Side-chain replacements in a minibinder against a bacterial PfkB carbohydrate kinase

The target was a bacterial carbohydrate kinase PfkB domain-containing protein: MPHYDMLILGAVSKDIIITPEDTEYSVGGAVVYASVALKHLEANLLAVTKLHPHDKQALEVFKRYGVPHLFRESPTTTSIRNTYHTADRDRRTCEALGMVAPFTLDDVPPDAAADVYYLGGLMKGEFPEDFVLAMTKRGKVAIDAQAFMRVNENGPMVFRDWDNKREVIAAVHYLKTDAAEAETLTGEQDRRKAIKILAHWGAKEVILTHHTEVLVCVEDDIHAAPFTAQNLSGRTGRGDTCFASYCYWRQNHTPAEACRFAAEVTSRKMEHPGPFTGKIEDVVGAIQHSGNRNSR

The starting design was a 78-residue minibinder: MKDLLLEIIKDPEAKLFRIPQQVVIDYGYYHIAINEKKLEVKIADFGKVDIYPLTEDEVKELFKVAKEYLQKDYSKLQ

Co-folded model of the target and the binder:
Amino acid sequence: MPHYDMLILGAVSKDIIITPEDTEYSVGGAVVYASVALKHLEANLLAVTKLHPHDKQALEVFKRYGVPHLFRESPTTTSIRNTYHTADRDRRTCEALGMVAPFTLDDVPPDAAADVYYLGGLMKGEFPEDFVLAMTKRGKVAIDAQAFMRVNENGPMVFRDWDNKREVIAAVHYLKTDAAEAETLTGEQDRRKAIKILAHWGAKEVILTHHTEVLVCVEDDIHAAPFTAQNLSGRTGRGDTCFASYCYWRQNHTPAEACRFAAEVTSRKMEHPGPFTGKIEDVVGAIQHSGNRNSR
Amino acid sequence: MKDLLLEIIKDPEAKLFRIPQQVVIDYGYYHIAINEKKLEVKIADFGKVDIYPLTEDEVKELFKVAKEYLQKDYSKLQ
Repeated sequence: MPHYDMLILGAVSKDIIITPEDTEYSVGGAVVYASVALKHLEANLLAVTKLHPHDKQALEVFKRYGVPHLFRESPTTTSIRNTYHTADRDRRTCEALGMVAPFTLDDVPPDAAADVYYLGGLMKGEFPEDFVLAMTKRGKVAIDAQAFMRVNENGPMVFRDWDNKREVIAAVHYLKTDAAEAETLTGEQDRRKAIKILAHWGAKEVILTHHTEVLVCVEDDIHAAPFTAQNLSGRTGRGDTCFASYCYWRQNHTPAEACRFAAEVTSRKMEHPGPFTGKIEDVVGAIQHSGNRNSR
Repeated sequence: MKDLLLEIIKDPEAKLFRIPQQVVIDYGYYHIAINEKKLEVKIADFGKVDIYPLTEDEVKELFKVAKEYLQKDYSKLQ
């Protein structure tokens, strides 16, 4: 009981999506997508989230999927509103309506040990850099660059380079970016060059997602696996699903095997809105069948 | 429902925004969306969404009153 495959920390988000035709409300957050996926992949996990007590109904997402979780009080709940001003969704206004209080070591259960401490953040300030560095003393830490590059500028959310990136990247075990984040961090447009630059900065394993594939760099070796989804209606939570499943599978499998596993889980998730809820047997079966064609 | 929405619109704690087809209201723990084409209001108390029908006349009155209390009108930016 005291040891987990993954301890997943992060804020749930009150998500509001406004189009000209309608307004939609949902519960999101990297912690939700990562933990639900890993629950269905049979990981021994614990999710730790923060929210205002008045928003405790958001915890129902964890209960619905049987995700073990802890709740910490915050004076605010993270809430993100995306307003699409035209039907083609070509223009978007992204706003932070609330930001969770920063995570501290007091939020982390003192008796919980994990193979991976997964920091599933949504915006800058959720995980202070000193908190990240302190967590690396407990074991393998996984971070998503999103949580250091998406900045709340008193409402509007904007994308910024990460000033103290080198110190933090050098200390963590797993770093995940998307293609745009990797380019901003490194100044390099070529994804294979960018991922190597990030790895040379010191992250032990770097995961770089693109809408067509995932790349993983470990010890200067790059592994790639394509996303095979025909339907992209489930793109929300794509990176969270990919990163969490990679970190989980990697504990007992090679980087190449974990890369293919993450791509398969993510491809299945992208076919439908909401988190991955498939069966691990189907994922493993698909990989074993595909392995007879070409290994990556 | 209209009378309740009128009270909320006039409450200084309410923050109102106009977007195409909708007036959106941030009010404490509630997020409210009045849709003039669908003739309905969605009232969300995070994790729970209730939908109530409105008449054409009710929507016209609500939008007319809301205009005096808008924080921002995004419908003019199209």

The site centred on the target's strands from K14 to V27 and the turn between them, with I16, I18, T23 and Y25 offering packing surface beside the acidic E21 and D22. Target R81, H85 and the stretch from H52 to A58 flanked this patch, which the binder met with its own strands and loops. All structures and binding effects described here were inferred by computation, not observed in experiments.

The first mutant, A33Y, was predicted to bind far worse than the starting design. Alanine on the binder's third strand had rested against target T23, and with tyrosine there no reliable complex emerged. The ring probably needed more room than this closely packed position offered.

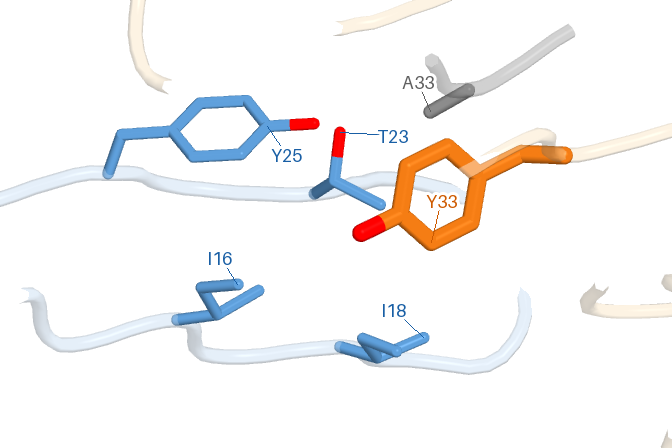
Binder A33Y, with the old side chain in gray, the new one in orange, and target I16, I18, T23 and Y25 in blue. In every panel, a dashed line is a polar contact in that particular model; the text goes by what most predictions agree on, which may be fewer bonds.

Replacing a binder loop proline, P20K, was predicted to boost binding. Lysine lay against the target's own P20, as proline had, while binder Y29 gained packing and a hydrogen bond with target H52. A more flexible loop may have let the binder settle differently. This mutant became the parent sequence, the best design so far and the basis for comparison.

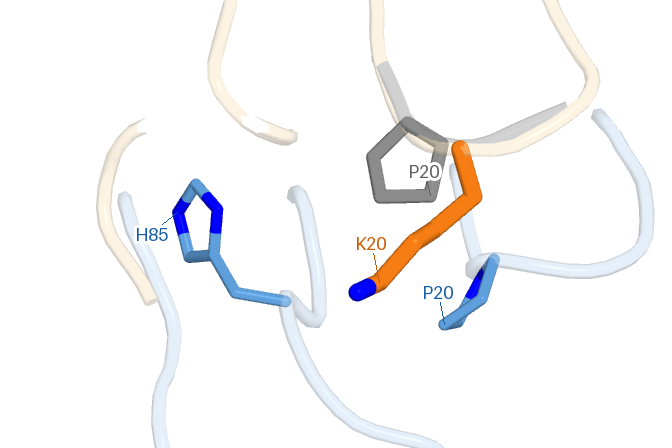
Binder P20K beside target P20 and H85.

D50E, on the fifth strand, left predicted binding essentially unchanged. Neither acid made a lasting contact with the target, so the extra methylene apparently had nothing to reach, and aspartate stayed.

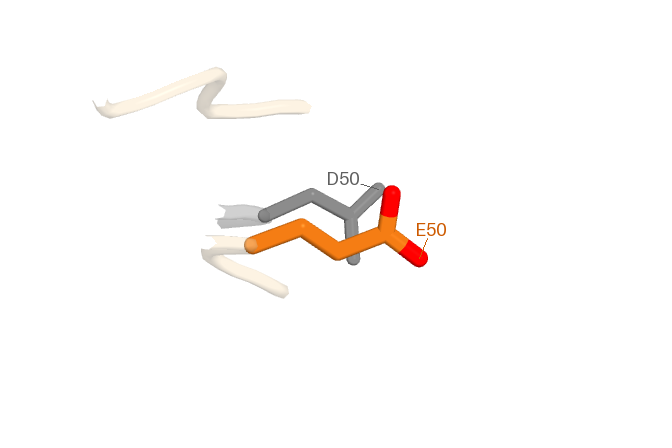
Binder D50E, with no target residue near enough to show.

With A44V, on the fourth strand, the design was predicted to bind worse. Valine still touched target Y25, but binder Y29 lost its hold on target H52. The branched side chain may have nudged the sheet away from the target, and alanine was retained.

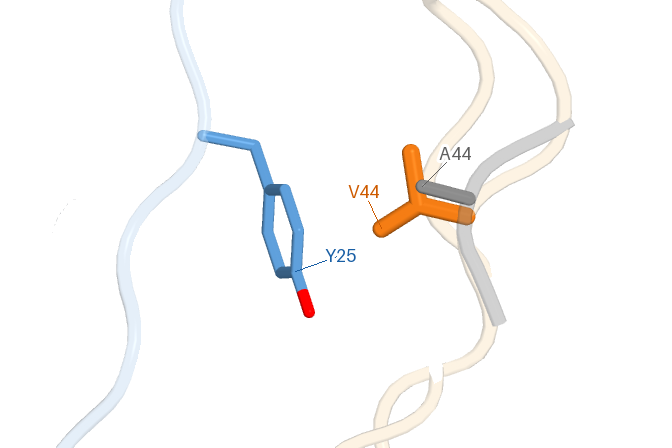
Binder A44V next to target Y25.

A14S and V24T together were predicted to boost binding, and both entered the parent sequence. Binder loop position 14 had no persistent target contact with either side chain. On the second strand, valine had packed against target I18, whereas threonine only grazed I18 and T23; binder F17 also lost contact with I18. These thinner contacts did not explain the gain, and neither replacement could be credited alone.

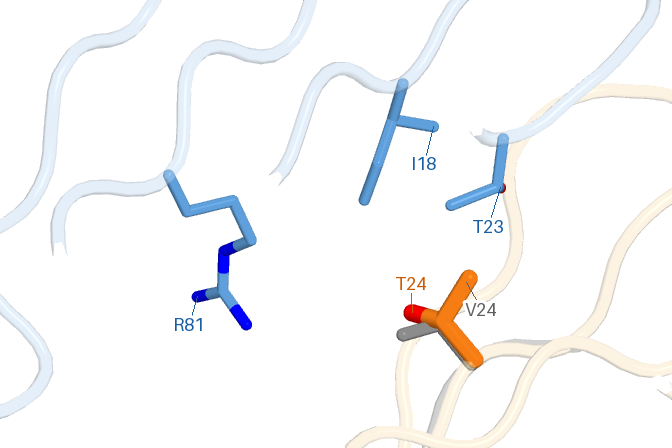
Binder V24T among target I18, T23 and R81.

A33L was predicted to diminish binding sharply and was dropped. Where alanine had fitted against target T23, leucine left the binder without a dependable placement. An aliphatic and an aromatic side chain had now fared alike, suggesting that size was the difficulty.

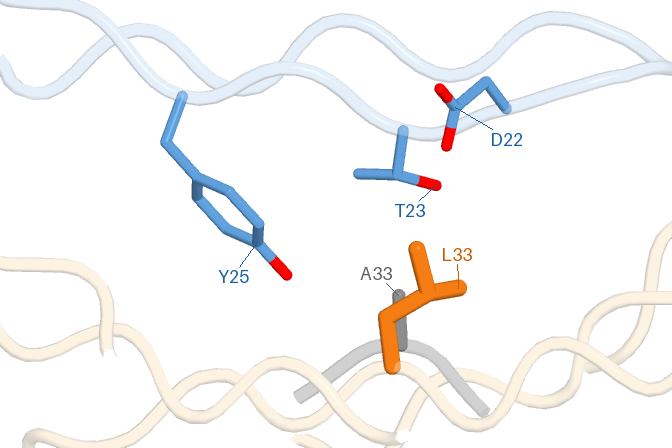
Binder A33L with target D22, T23 and Y25.

The H31F mutant, also on the third strand, was predicted to bind far worse. In the parent sequence, histidine lay against target I16 and Y25 and hydrogen-bonded to Y25; the mutant gave no convincing complex. Phenylalanine lacks the ring nitrogens needed for that bond, which may have contributed. Histidine stayed.

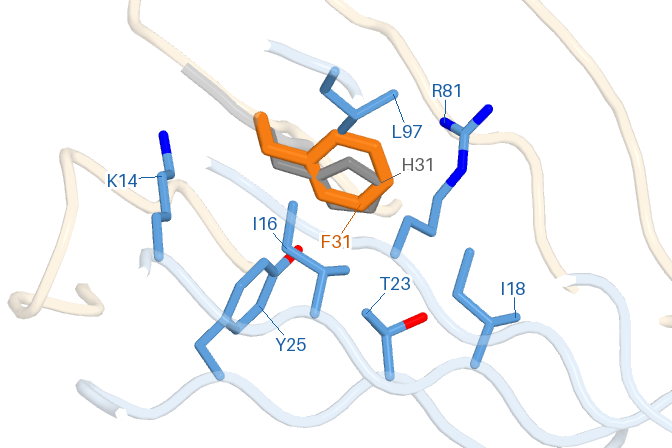
Binder H31F and nearby target residues, including I16, Y25 and L97.

G47P, in the loop after the fourth strand, was predicted to boost binding and was carried forward. Glycine had made no stable contact, but proline packed against Q57 and A58 in a target helix, and binder K38 gained packing against target D22. The ring plausibly supplied a compact nonpolar surface while stiffening the loop.

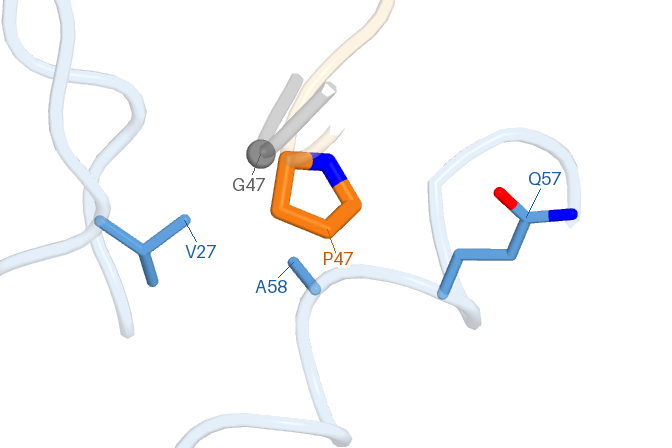
Binder G47P near target V27, Q57 and A58.

Combining Y29S with N35R gave a mutant predicted to bind far worse, and neither was kept. The binder's loop tyrosine had packed against target H52 and H54 and hydrogen-bonded to H52, while serine scarcely reached H54. On the third strand, arginine exchanged asparagine's hydrogen bond to the target E21 backbone for packing and a salt bridge with target D22. Binder Q21 also let go of E21, and binder K38 lost its packing on D22. The new charge pair apparently could not offset these losses, though the cost could not be divided between the replacements.

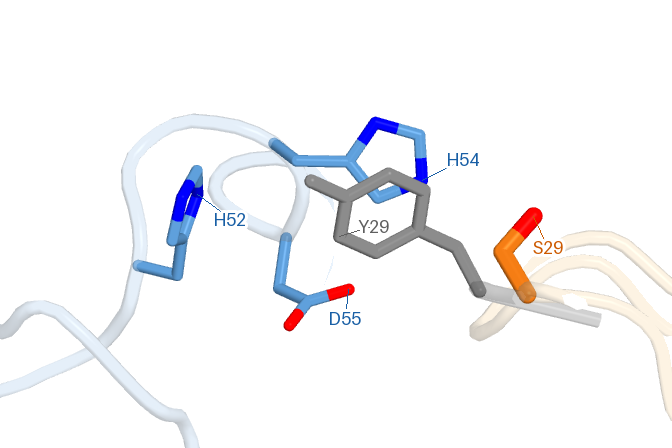
Binder Y29S with target H52, H54 and D55.

The loop replacements K38W and L77N were jointly predicted to diminish binding greatly, leaving the parent sequence as it was. Lysine had packed against target D22 and formed a salt bridge with it, whereas leucine had only brushed target H85. The mutant could not be placed with confidence. Loss of the charge pair was a natural suspect, but this mutant alone could not establish it.

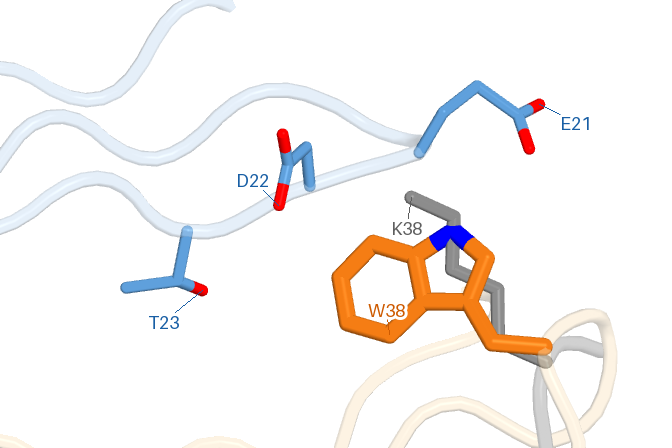
Binder K38W beside target E21, D22 and T23.

When Y29N was paired with H31F, the design was predicted to bind worse and was set aside. Asparagine packed against target H54 and hydrogen-bonded to it, but lacked tyrosine's contacts with H52. Phenylalanine touched target I16, Y25 and L97 without histidine's bond to Y25. Binder I19 and Q21 also lost target I18 and E21, respectively. Phenylalanine could therefore be accommodated in this background, although the contacts did not reveal why it had been more disruptive earlier.

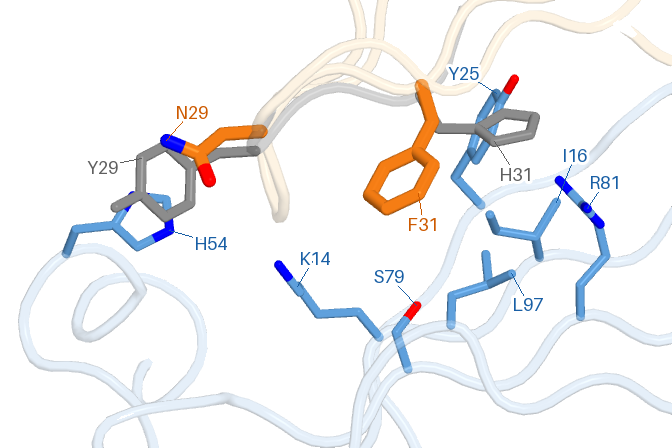
Binder H31F and Y29N, with target residues including I16, Y25, H54 and L97.

On the second strand, Q22F was predicted to diminish binding. Glutamine had hydrogen-bonded to the target backbone at T19, D22 and T23, and to the T23 side chain. Phenylalanine offered only packing, against target I18, D22 and T23. Next door, binder Q21 moved its hydrogen bond from the backbone of target E21 to that of P20, and binder K20 lost contact with that proline. The target's turn seemed to prefer a polar partner, and glutamine remained.

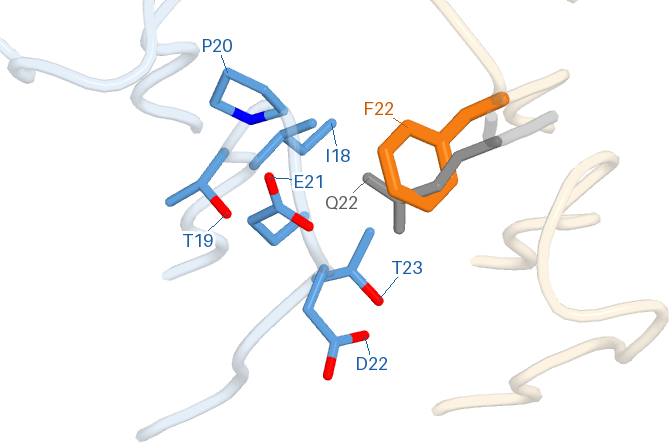
Binder Q22F alongside target I18 through T23.

The single mutant Y29T was predicted to bind worse and was not adopted. Threonine held no consistent contact where tyrosine had engaged target H52 and H54. Binder D45 lost its hydrogen bond to H54, while also escaping the like charge of target D55, and binder P47 slipped off target A58. As with serine and asparagine, the side chain was probably too short to span both histidines.

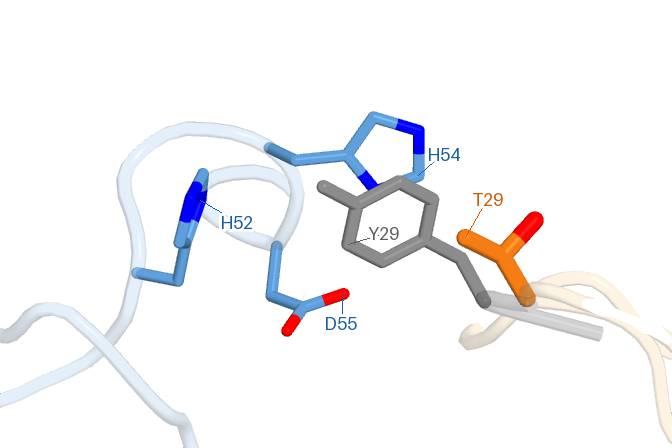
Binder Y29T near target H52, H54 and D55.

L77N alone was predicted to bind about as well as the parent sequence, which kept its leucine. Losing the glancing contact with target H85 seemed to cost little. This pointed to K38W as the main liability in the earlier pair, presumably through loss of the salt bridge or the bulk of the indole.

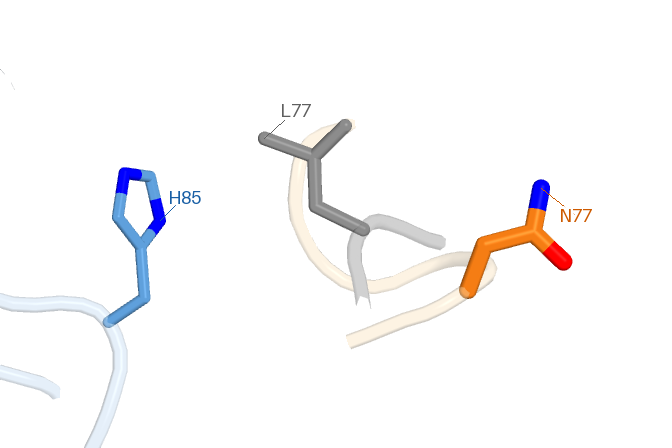
Binder L77N and target H85.

Together, P47G and Y69R were predicted to diminish binding severely, and both were discarded. Returning to glycine removed the packing against target Q57 and A58, while position 69, in the binder's second helix, had no regular target contact before or after. Binder Q21, F46 and Y74 lost packing on target E21, S26 and H85, respectively. The direction agreed with proline's earlier benefit, but arginine may have added an indirect cost.

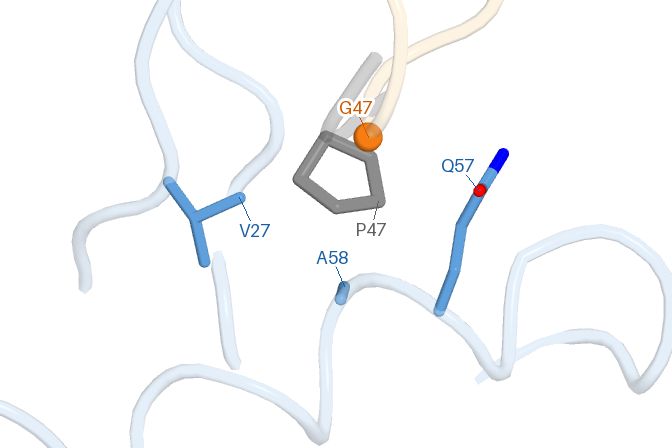
Binder P47G with target V27, Q57 and A58.

A mutant carrying Q22K and P47L was predicted to bind far worse and went no further. Lysine preserved much of glutamine's hydrogen bonding but lost the bond to the target T23 backbone and the packing on D22. Leucine lay against target S26 instead of Q57 and A58. Binder D45 and F46 picked up contacts nearby, while binder I19 and Q21 lost target I18 and E21. The interface seemed to have shifted, and either replacement could have been responsible.

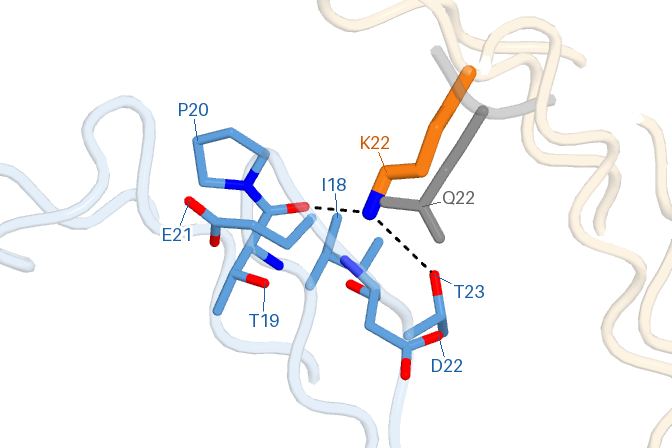
Binder Q22K alongside target I18 through T23.

H31D was predicted to diminish binding steeply and was not kept. Histidine's contacts with target I16 and Y25 gave way to a complex too uncertain to interpret. A short carboxylate would probably cover those side chains poorly and be costly to bury. Taken with phenylalanine, this suggested that the position favored a ring able to hydrogen-bond.

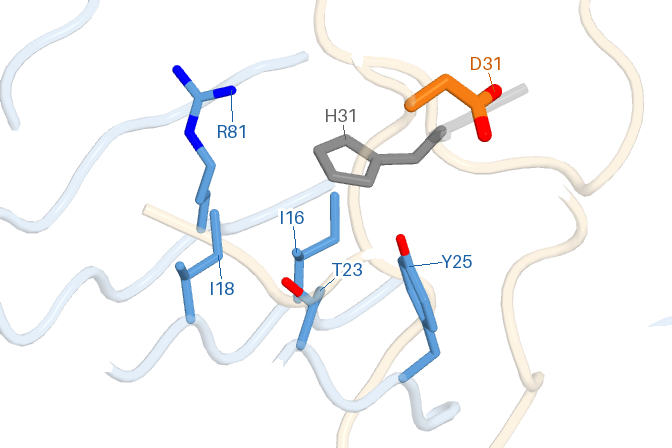
Binder H31D laid onto the parent sequence's pose, with target I16, I18, T23, Y25 and R81.

The best design overall carried A14S, P20K, V24T and G47P, had a confidently modelled interface, and was predicted to bind far better than the start: MKDLLLEIIKDPESKLFRIKQQVTIDYGYYHIAINEKKLEVKIADFPKVDIYPLTEDEVKELFKVAKEYLQKDYSKLQ

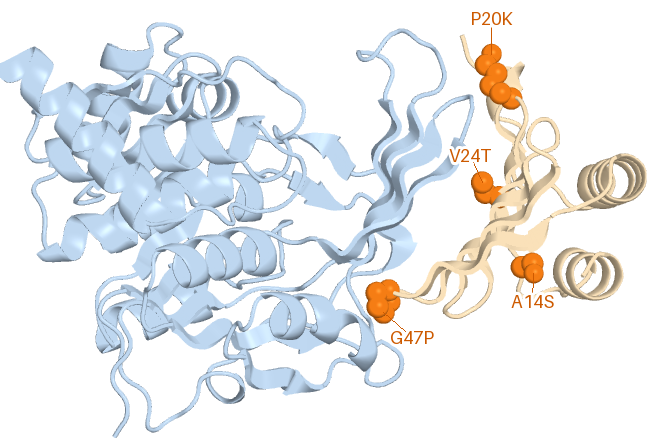
The whole final complex, with the target in pale blue, the binder in pale orange, and side chains that differ from the start as orange spheres.

Against this target, the predictions favored a close-fitting binder sheet, with alanines at 33 and 44 against target T23 and Y25, and histidine at 31 to pack on target I16 and Y25 and hydrogen-bond to the latter. At the target's acidic turn they favored glutamine at binder position 22 for backbone hydrogen bonds and, by inference, lysine at 38 opposite target D22. Binder D26, N35, K42 and F46 also carried contacts, but were never varied alone.

Around that core, the predictions preferred a binder tyrosine at 29 reaching target H52 and H54, proline at 47 against the target helix, and lysine over proline at 20, with S14 and T24 supported only as a pair. They argued against added bulk at binder positions 33 and 44, shorter side chains at 29, an acid at 31, and trading the polar contacts at 22, 31 or 38 for hydrophobic rings.